User: The target is a cupredoxin family copper-binding protein from Rhodobacterales: MTTRRAFLAQSALGAAALAGLPRAAFAAGHQVTIQDFAFSPADLTVAAGDTVTFTNNDGAPHTATADGGAFDSGRMTRGMMSAITFETPGTYPYHCDFHPNMTGTITVT

The starting nanobody is: QVQLQESGGGLVQAGGSLRLSCAASGSIISIYFTTWYRQAPGKQREWVATMADDGETWYASSVEGRFTLSRDNAKNTVYLQMNSLKPEDTAVYYCNLGRGREDYWGQGTQVTVSS

Backbone model:
């Protein structure tokens, strides 16, 4: 059974009729790629309300886990993605829980 | 202070088997993730296999089906069983215990697979 929330999110995106005010002004989407035991980009600045999608291109499992606990992608196996929306301005250093030397920073303005 | 000791390396003919051990001081094997890496001369260190704290495992495609992780919590030891060894498996094998921003490394054990 498919959840109603998936359909409702897609339906809400289709409401605008005016070409001059497209829903393309949605909060920005950003990508962080995990490859060769590294986050790329390692240092990323986003605006409050933006979404960062982490994509694991390694065979090894990885996480994107905030050092202070503000976010955690959970375990991502090969090819998995995790999207995290950042609402609160601040600086969020993070790491891979499996591999402590894999680090990055999300700065939210 | 956590101390890691790898053992079980050596010289083996292609097709043979070895079992590597990663023994930790203290009762921490079930708290940390265990990762095996290997490094052949002139190459970058590569990931081999990982065991999470709950026992879930993952393997590099080059070793999947041939290598198996297991652990004995009473002995604070993780094992890497290596079967059907190939000359390409020749490397120094390193054990890492890691979680969060904390990790510990062993000194490595040499595995040499002759043809």
């Amino acid at each position: 059974m498919t959840t109603r929330r998936a359909f409702l999110a897609q339906s809400a995106l289709g409401a605008a009729a005016l070409a001059g005010l497209p829903r393309a002004a949605f909060a920005a989407g950003h990508q962080v790629t995990i490859q060769d035991f590294a986050f790329s980009p390692a240092d990323l600045t986003v605006a409050a309300g933006d979404t960062v999608t982490f994509t694991n291109n390694d065979g090894a499992p990885h996480t994107a886990t905030a050092d202070g606990g503000a976010f955690d992608s959970g375990r991502m196996t090969r090819g998995m993605m995790s999207a995290i929306t950042f609402e609160t301005p601040g600086t969020y250093p993070y790491h891979c829980d499996f591999h402590p030397n894999m680090t990055g920073t999300i700065t939210v303005t | 202070q956590v101390q890691l000791q790898e053992s079980g390396g050596g010289l083996v003919q292609a097709g043979g088997s070895l079992r590597l051990s990663c023994a930790a001081s203290g009762s921490i094997i079930s708290i940390y993730f265990t990762t095996w890496y290997r490094q052949a001369p002139g190459k970058q260190r590569e990931w081999v296999a990982t065991m999470a704290d709950d026992g879930e495992t993952w393997y590099a495609s080059s070793v999947e089906g041939r290598f198996t992780l297991s652990r004995d919590n009473a002995k604070n030891t993780v094992y890497l069983q290596m079967n059907s060894l190939k000359p390409e498996d020749t490397a120094v094998y390193y054990c890492n215990l890691g979680r969060g921003r904390e990790d510990y490394w062993g000194q490595g054990t040499q595995v040499t697979v002759s043809s």

How does it sit?

Reply: All structures and outcomes here are predictions, with no measurements behind them. Numbering is sequential along each chain, not an antibody scheme.

The binder's Phe33, Tyr37, Trp47, Thr50 and Trp58 cover target loops around Phe37, Pro61 and Phe98. Its Asp53, Asp54 and Glu56 form salt bridges with target Arg75, while its Arg99 and Arg101 pair with target Asp97 and Asp67.

User: Would the Phe33Leu + Asp53Asn mutant lose grip?

Reply: Yes, its predicted grip loosens greatly. CDR1 loses the ring lying against target Asp97 and Phe98, and CDR2 loses a charge facing target Arg75. No reliable pose emerges to show which matters more.

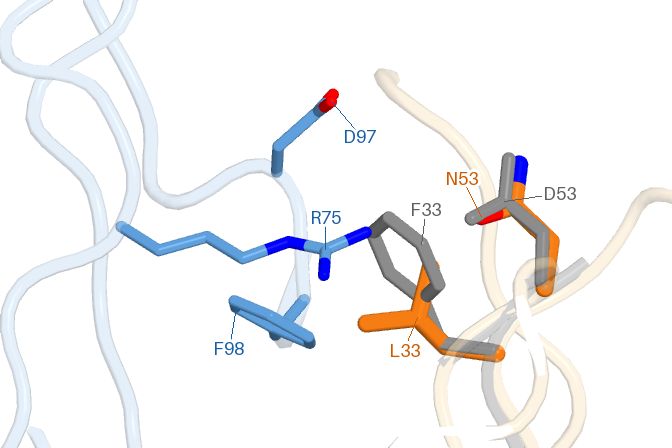
Phe33Leu + Asp53Asn overlaid on the earlier pose, with old side chains gray, new ones orange, and target Arg75, Asp97 and Phe98 blue. These views use one predicted model apiece and draw its polar contacts as dashes; the text goes by what most predictions agree on, which may be fewer bonds.

User: Assess whether Arg99Leu + Glu102Asn damages binding.

Reply: It does; predicted binding suffers badly, with no convincing placement. Both swaps remove CDR3 charges. Leucine cannot keep the salt bridge to target Asp97, whereas Glu102 only grazes target Pro100.

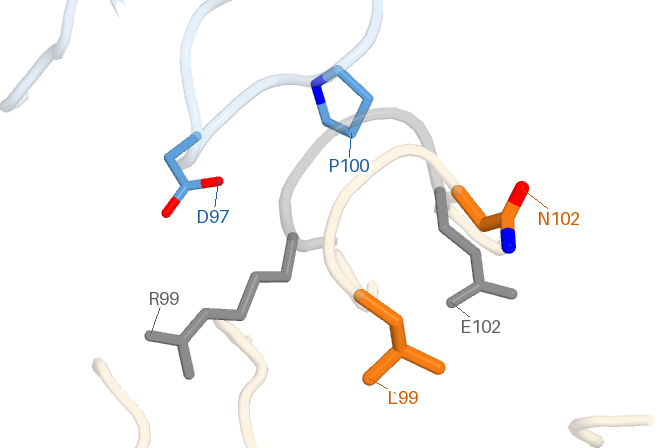
Arg99Leu + Glu102Asn overlaid near target Asp97 and Pro100.

User: Would Phe33Leu + Gly100Asp outcompete the starting design?

Reply: No, it is expected to lose heavily, and its pose is uncertain. The CDR1 ring goes again, and an acid replaces the CDR3 glycine whose backbone hydrogen-bonds to target Asp97, possibly causing repulsion.

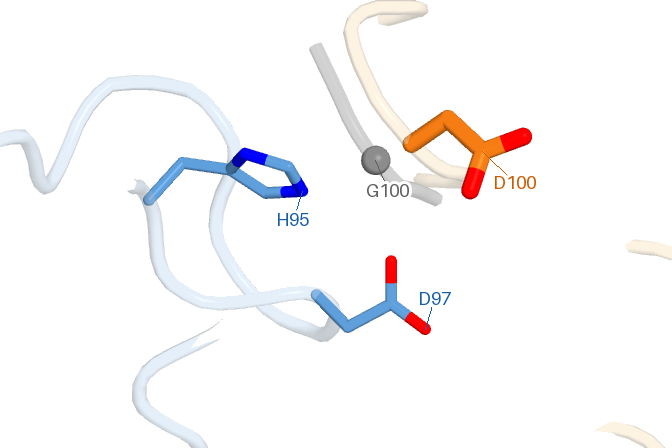
Gly100Asp overlaid near target His95 and Asp97.

User: How would Asp54Gln + Asp103Glu change engagement?

Reply: It sharply weakens modelled engagement. Glutamine removes a CDR2 charge paired with target Arg75, and glutamate lengthens a CDR3 side chain resting on target Pro100. Without a dependable pose, the cause stays open.

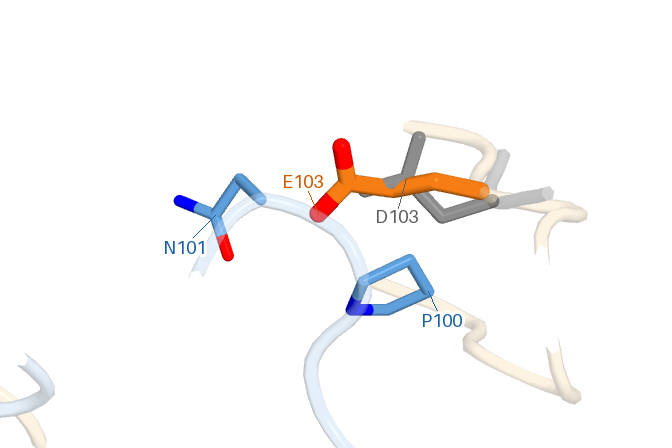
Asp103Glu beside target Pro100 and Asn101.

User: What is your best estimate for Thr35Lys + Trp58Leu?

Reply: Binding weakens greatly, by this estimate, and no pose is trustworthy. CDR2's Trp58 spans target Pro61, Arg75, Thr77 and Phe98, probably more than leucine can cover. Lysine also adds length and charge where CDR1's Thr35 just reaches target His99.

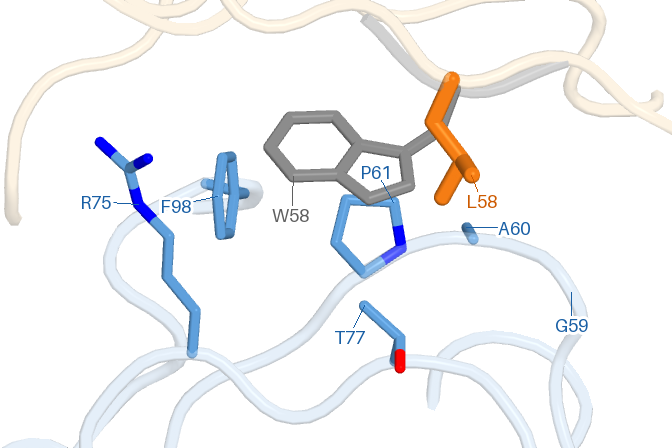
Trp58Leu overlaid near target Pro61, Arg75, Thr77 and Phe98.

User: If Phe33Tyr + Gly98Ala + Glu102Ala were made, would it lose grip?

Reply: No, its predicted grip tightens, making it the best design so far, and all three swaps carry forward. Tyr33 keeps the ring against target Asp97 and Phe98. In CDR3, Ala98 rests on target Pro100, which glycine only skims, while position 102 stays marginal.

The added methyl may help, though no swap is isolated. The gain comes despite binder Arg99 and Gly100 losing their bonds to target Asp97.

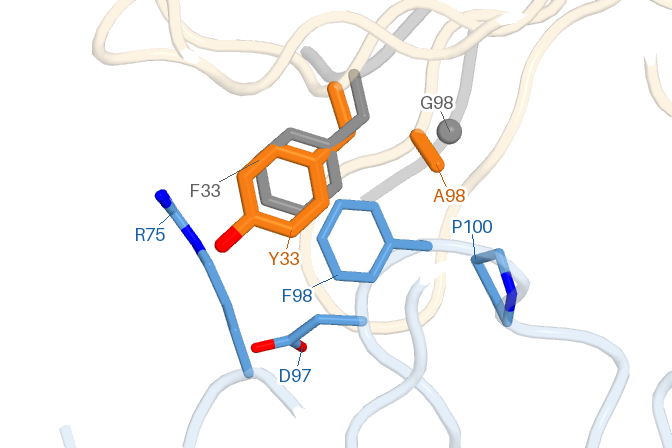
Phe33Tyr + Gly98Ala beside target Arg75, Asp97, Phe98 and Pro100.

User: Does Thr50Ser + Asp54Ile + Arg101Pro damage binding?

Reply: It does; computed binding suffers severely, leaving no credible pose. CDR2 gives up a methyl near target Pro61 and Phe98 and a charge facing target Arg75. Proline cannot replace Arg101's salt bridge to target Asp67 and may distort CDR3.

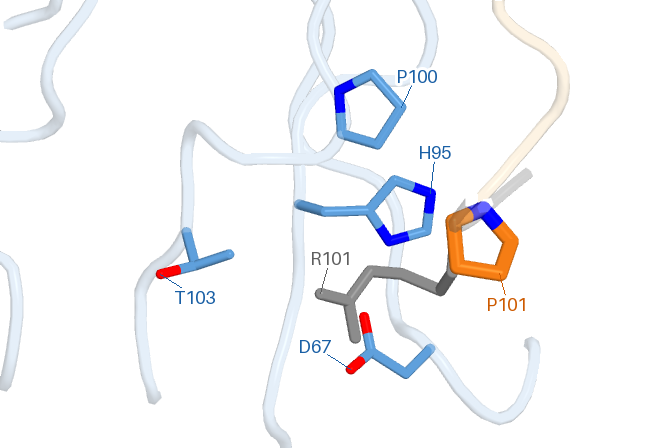
Arg101Pro overlaid near target Asp67, His95 and Pro100.

User: Would Ile28Thr + Tyr33His outcompete the best design so far?

Reply: Yes, it is predicted to, and both CDR1 swaps are kept. His33 preserves the packing against target Asp97 and Phe98 and adds a hydrogen bond to Asp97. Binder Gly100 regains a backbone bond to that acid, though Arg101 leaves target His95. Position 28 makes no lasting contact either way, so histidine seems the likelier contributor.

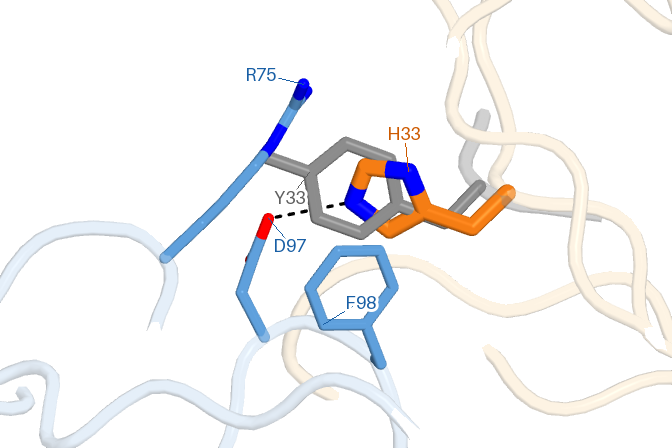
Tyr33His beside target Arg75, Asp97 and Phe98.

User: How would Glu56Ser + Arg101Ser + Ala102Val change engagement?

Reply: It greatly weakens predicted engagement. The short, neutral serines forfeit salt bridges from CDR2 to target Arg75 and from CDR3 to target Asp67, while Val102 still only brushes target Pro100. A new bond from Gly100's backbone to target His95 apparently cannot compensate.

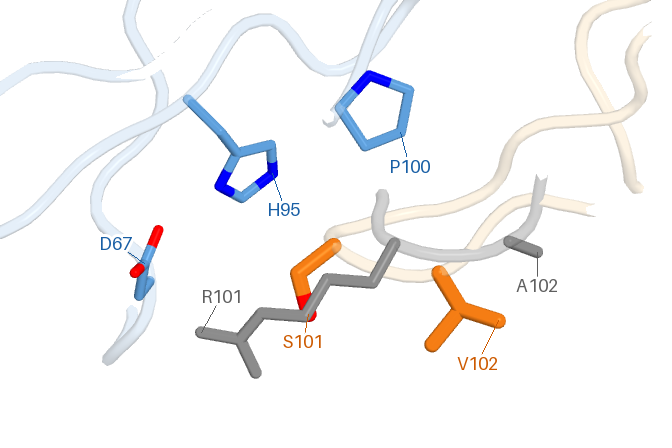
Arg101Ser + Ala102Val beside target Asp67, His95 and Pro100.

User: Does Ala98Trp + Arg101Ser strengthen, weaken or preserve binding?

Reply: It weakens it sharply, by this estimate. Tryptophan may be too large where alanine meets target Pro100, and serine cannot form the salt bridge to target Asp67. The pose is too uncertain to confirm crowding.

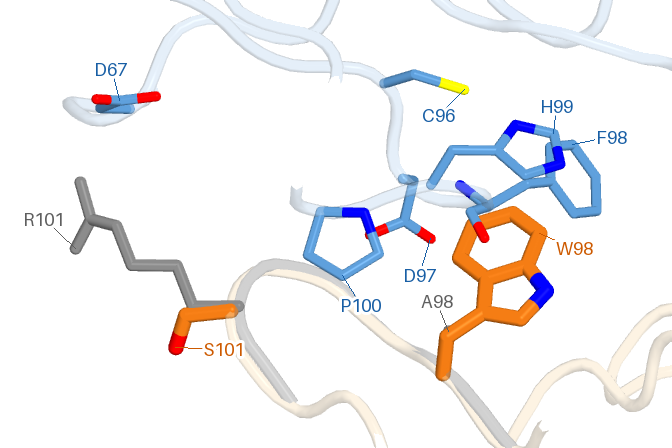
Ala98Trp + Arg101Ser overlaid near target Asp67, Phe98 and Pro100.

User: Would Asp53Leu + Arg101Ser + Asp103Phe lose grip?

Reply: Yes, its modelled grip loosens drastically, with no settled pose. The mutant removes charged partners for target Arg75 and Asp67 and puts a bulky ring where aspartate meets target Pro100.

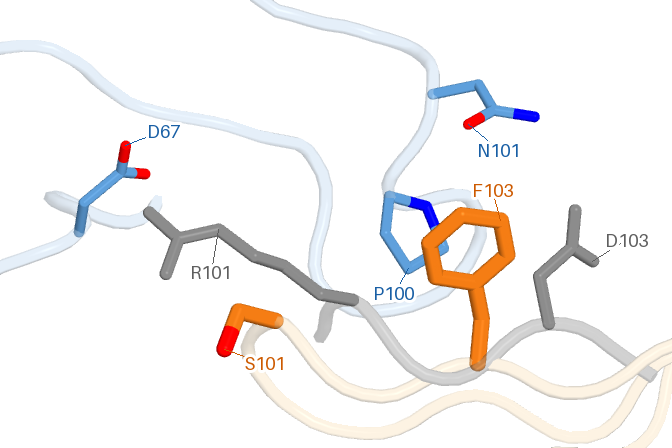
Arg101Ser + Asp103Phe beside target Asp67, Pro100 and Asn101.

User: Assess whether Thr50Ile + Gly100Ser damages binding.

Reply: It doesn't; predicted binding is about the same, and neither swap is kept. Isoleucine, branched like threonine, still lies against target Pro61 and Phe98. Serine retains the backbone bond to target Asp97, suggesting that a small side chain fits at position 100.

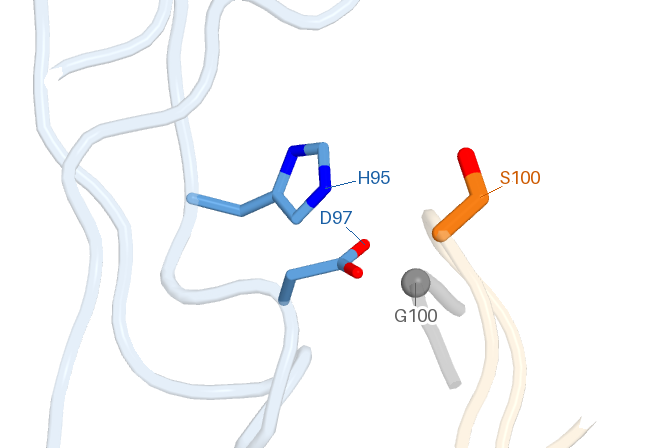
Gly100Ser beside target His95 and Asp97.

User: Would Asp54Asn + Arg101Lys + Ala102Met outcompete the best design so far?

Reply: No, it is expected to lose. Lysine keeps the salt bridge to target Asp67, and methionine hardly reaches target Pro100. The cost may lie at target Arg75, where Asn54 offers a hydrogen bond instead of a salt bridge and binder Trp58 loses contact.

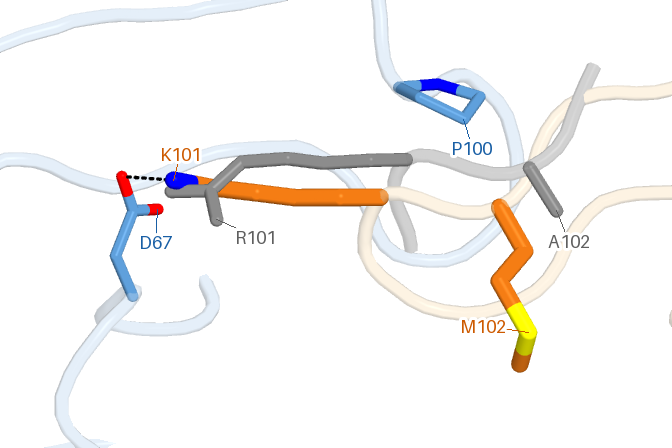
Arg101Lys + Ala102Met beside target Asp67 and Pro100.

User: How would Asp54Tyr + Glu56Arg + Arg99Trp change engagement?

Reply: It severely weakens computed engagement, and no reliable placement remains. Two acids facing target Arg75 disappear, one becoming a potentially repelling positive charge. Binder Arg99 now only grazes target Asp97, but tryptophan's bulk could also matter.

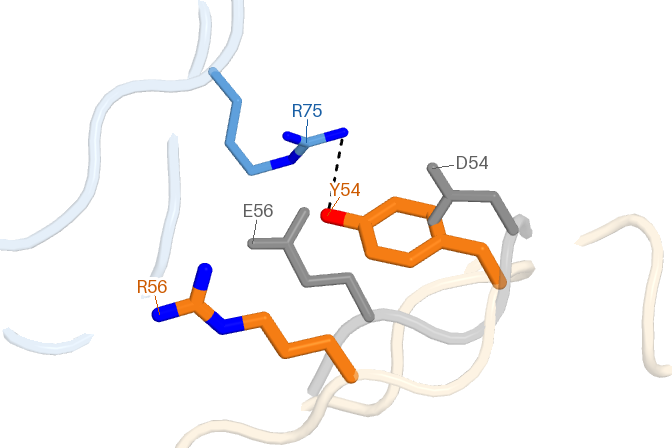
Asp54Tyr + Glu56Arg beside target Arg75.

User: What is your estimate for Asp54Gly + Gly100Asp?

Reply: Binding weakens greatly, by this estimate. Binder position 54 and Trp58 both let go of target Arg75. Asp100 makes a backbone bond to target His95 but brings its negative charge close to target Asp97. These costs seem to outweigh Arg101's added packing against target Asp67 and His95.

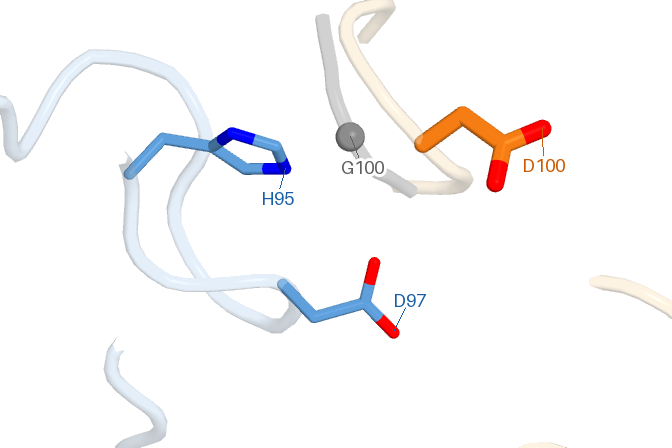
Gly100Asp beside target His95 and Asp97.

User: Would Gly100Leu + Asp103Tyr lose grip?

Reply: Yes, its predicted grip loosens a great deal. Tyr103 spreads across target His99, Pro100 and Asn101, but Leu100 loses the backbone bond to target Asp97. Wider contact may not repay disturbing a CDR3 position suited to small residues.

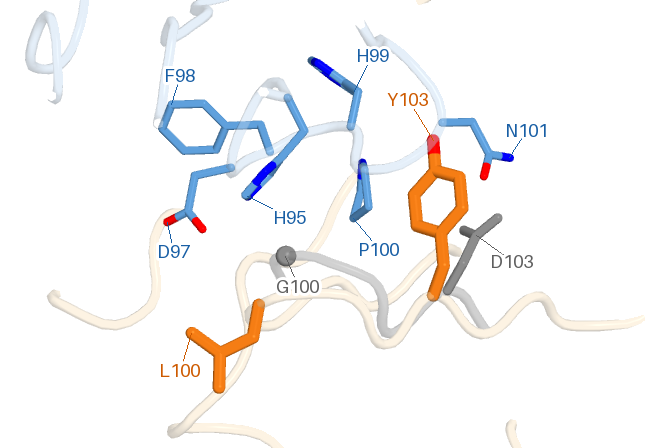
Gly100Leu + Asp103Tyr beside target Asp97, His99, Pro100 and Asn101.

User: Does Thr50Ser + Arg101Leu damage binding?

Reply: It does; modelled binding suffers. The smaller Ser50 keeps target Pro61 but loses Phe98. Leu101 trades the salt bridge to target Asp67 for packing against His95. Binder Asp103 gains a hydrogen bond to target Asn101, apparently too little in return.

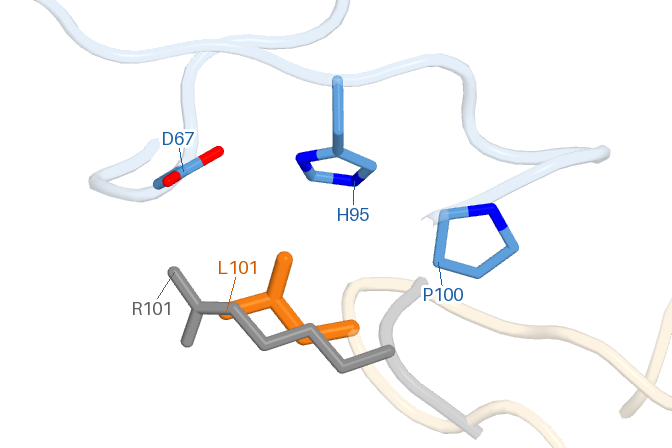
Arg101Leu beside target Asp67, His95 and Pro100.

User: Would Tyr32Gly + Thr50Tyr outcompete the best design so far?

Reply: Yes, it is predicted to, and both swaps are kept. In CDR2, threonine touches target Pro61 and Phe98, whereas tyrosine reaches target Phe37, Ala60, Pro61 and His99, and the pose shifts. Binder Thr35 now meets target Phe37, Tyr37 hydrogen-bonds to target Asn101, and Trp47 exchanges target Gly59 for Asp36. Binder His33 releases target Asp97.

The broad ring plausibly fills this largely nonpolar patch better. CDR1's position 32 has no steady contact before or after, but glycine could contribute by changing the loop's shape.

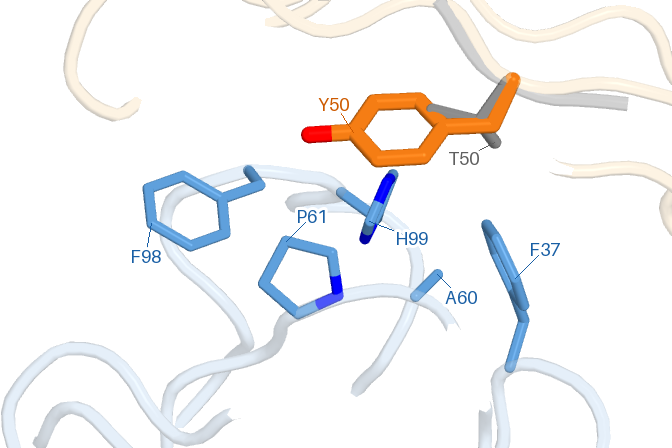
Thr50Tyr beside target Phe37, Ala60, Pro61, Phe98 and His99, with the old binder overlaid on the new pose.

User: Which design is best overall?

Reply: It carries Ile28Thr + Tyr32Gly + Phe33His + Thr50Tyr + Gly98Ala + Glu102Ala and is predicted to bind far better than the start, with a confidently modelled interface.

Its sequence is: QVQLQESGGGLVQAGGSLRLSCAASGSTISIGHTTWYRQAPGKQREWVAYMADDGETWYASSVEGRFTLSRDNAKNTVYLQMNSLKPEDTAVYYCNLARGRADYWGQGTQVTVSS

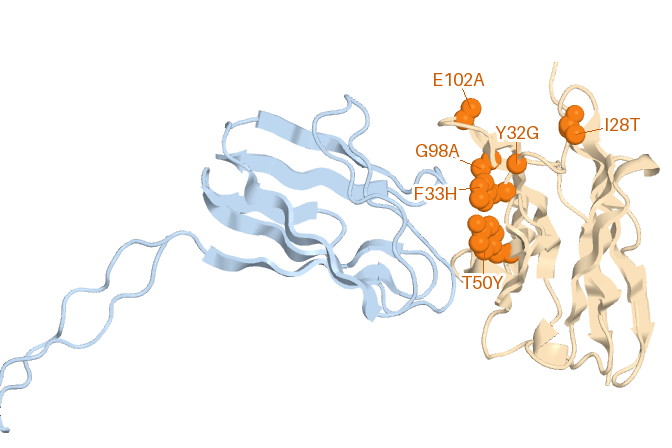
The whole final complex, with the target pale blue, the binder pale orange and side chains that differ from the start as orange spheres.

User: What does this target want from a binder?

Reply: The predictions favor aromatic side chains over its loops: binder Trp47, Tyr50 and Trp58 across target Phe37 and Gly59 to Pro61, helped by Thr35, and His33 against target Phe98. Framework Tyr37 and Trp105 meet target Asn101. In CDR3, they favor compact Ala98 and Asp103 against target Pro100, glycine or serine at 100, and Arg101 along target His95.

Before the pose shifts, every mutant removing a CDR2 acid or binder Arg101 fares worse, though always alongside other swaps. Their salt bridges to target Arg75 and Asp67 are not among the final contacts, so keeping those charges is a precaution. The predictions also argue, from combined swaps, against leucine at binder positions 33 or 58, bulk at 98 or 103, and an acidic or large side chain at 100.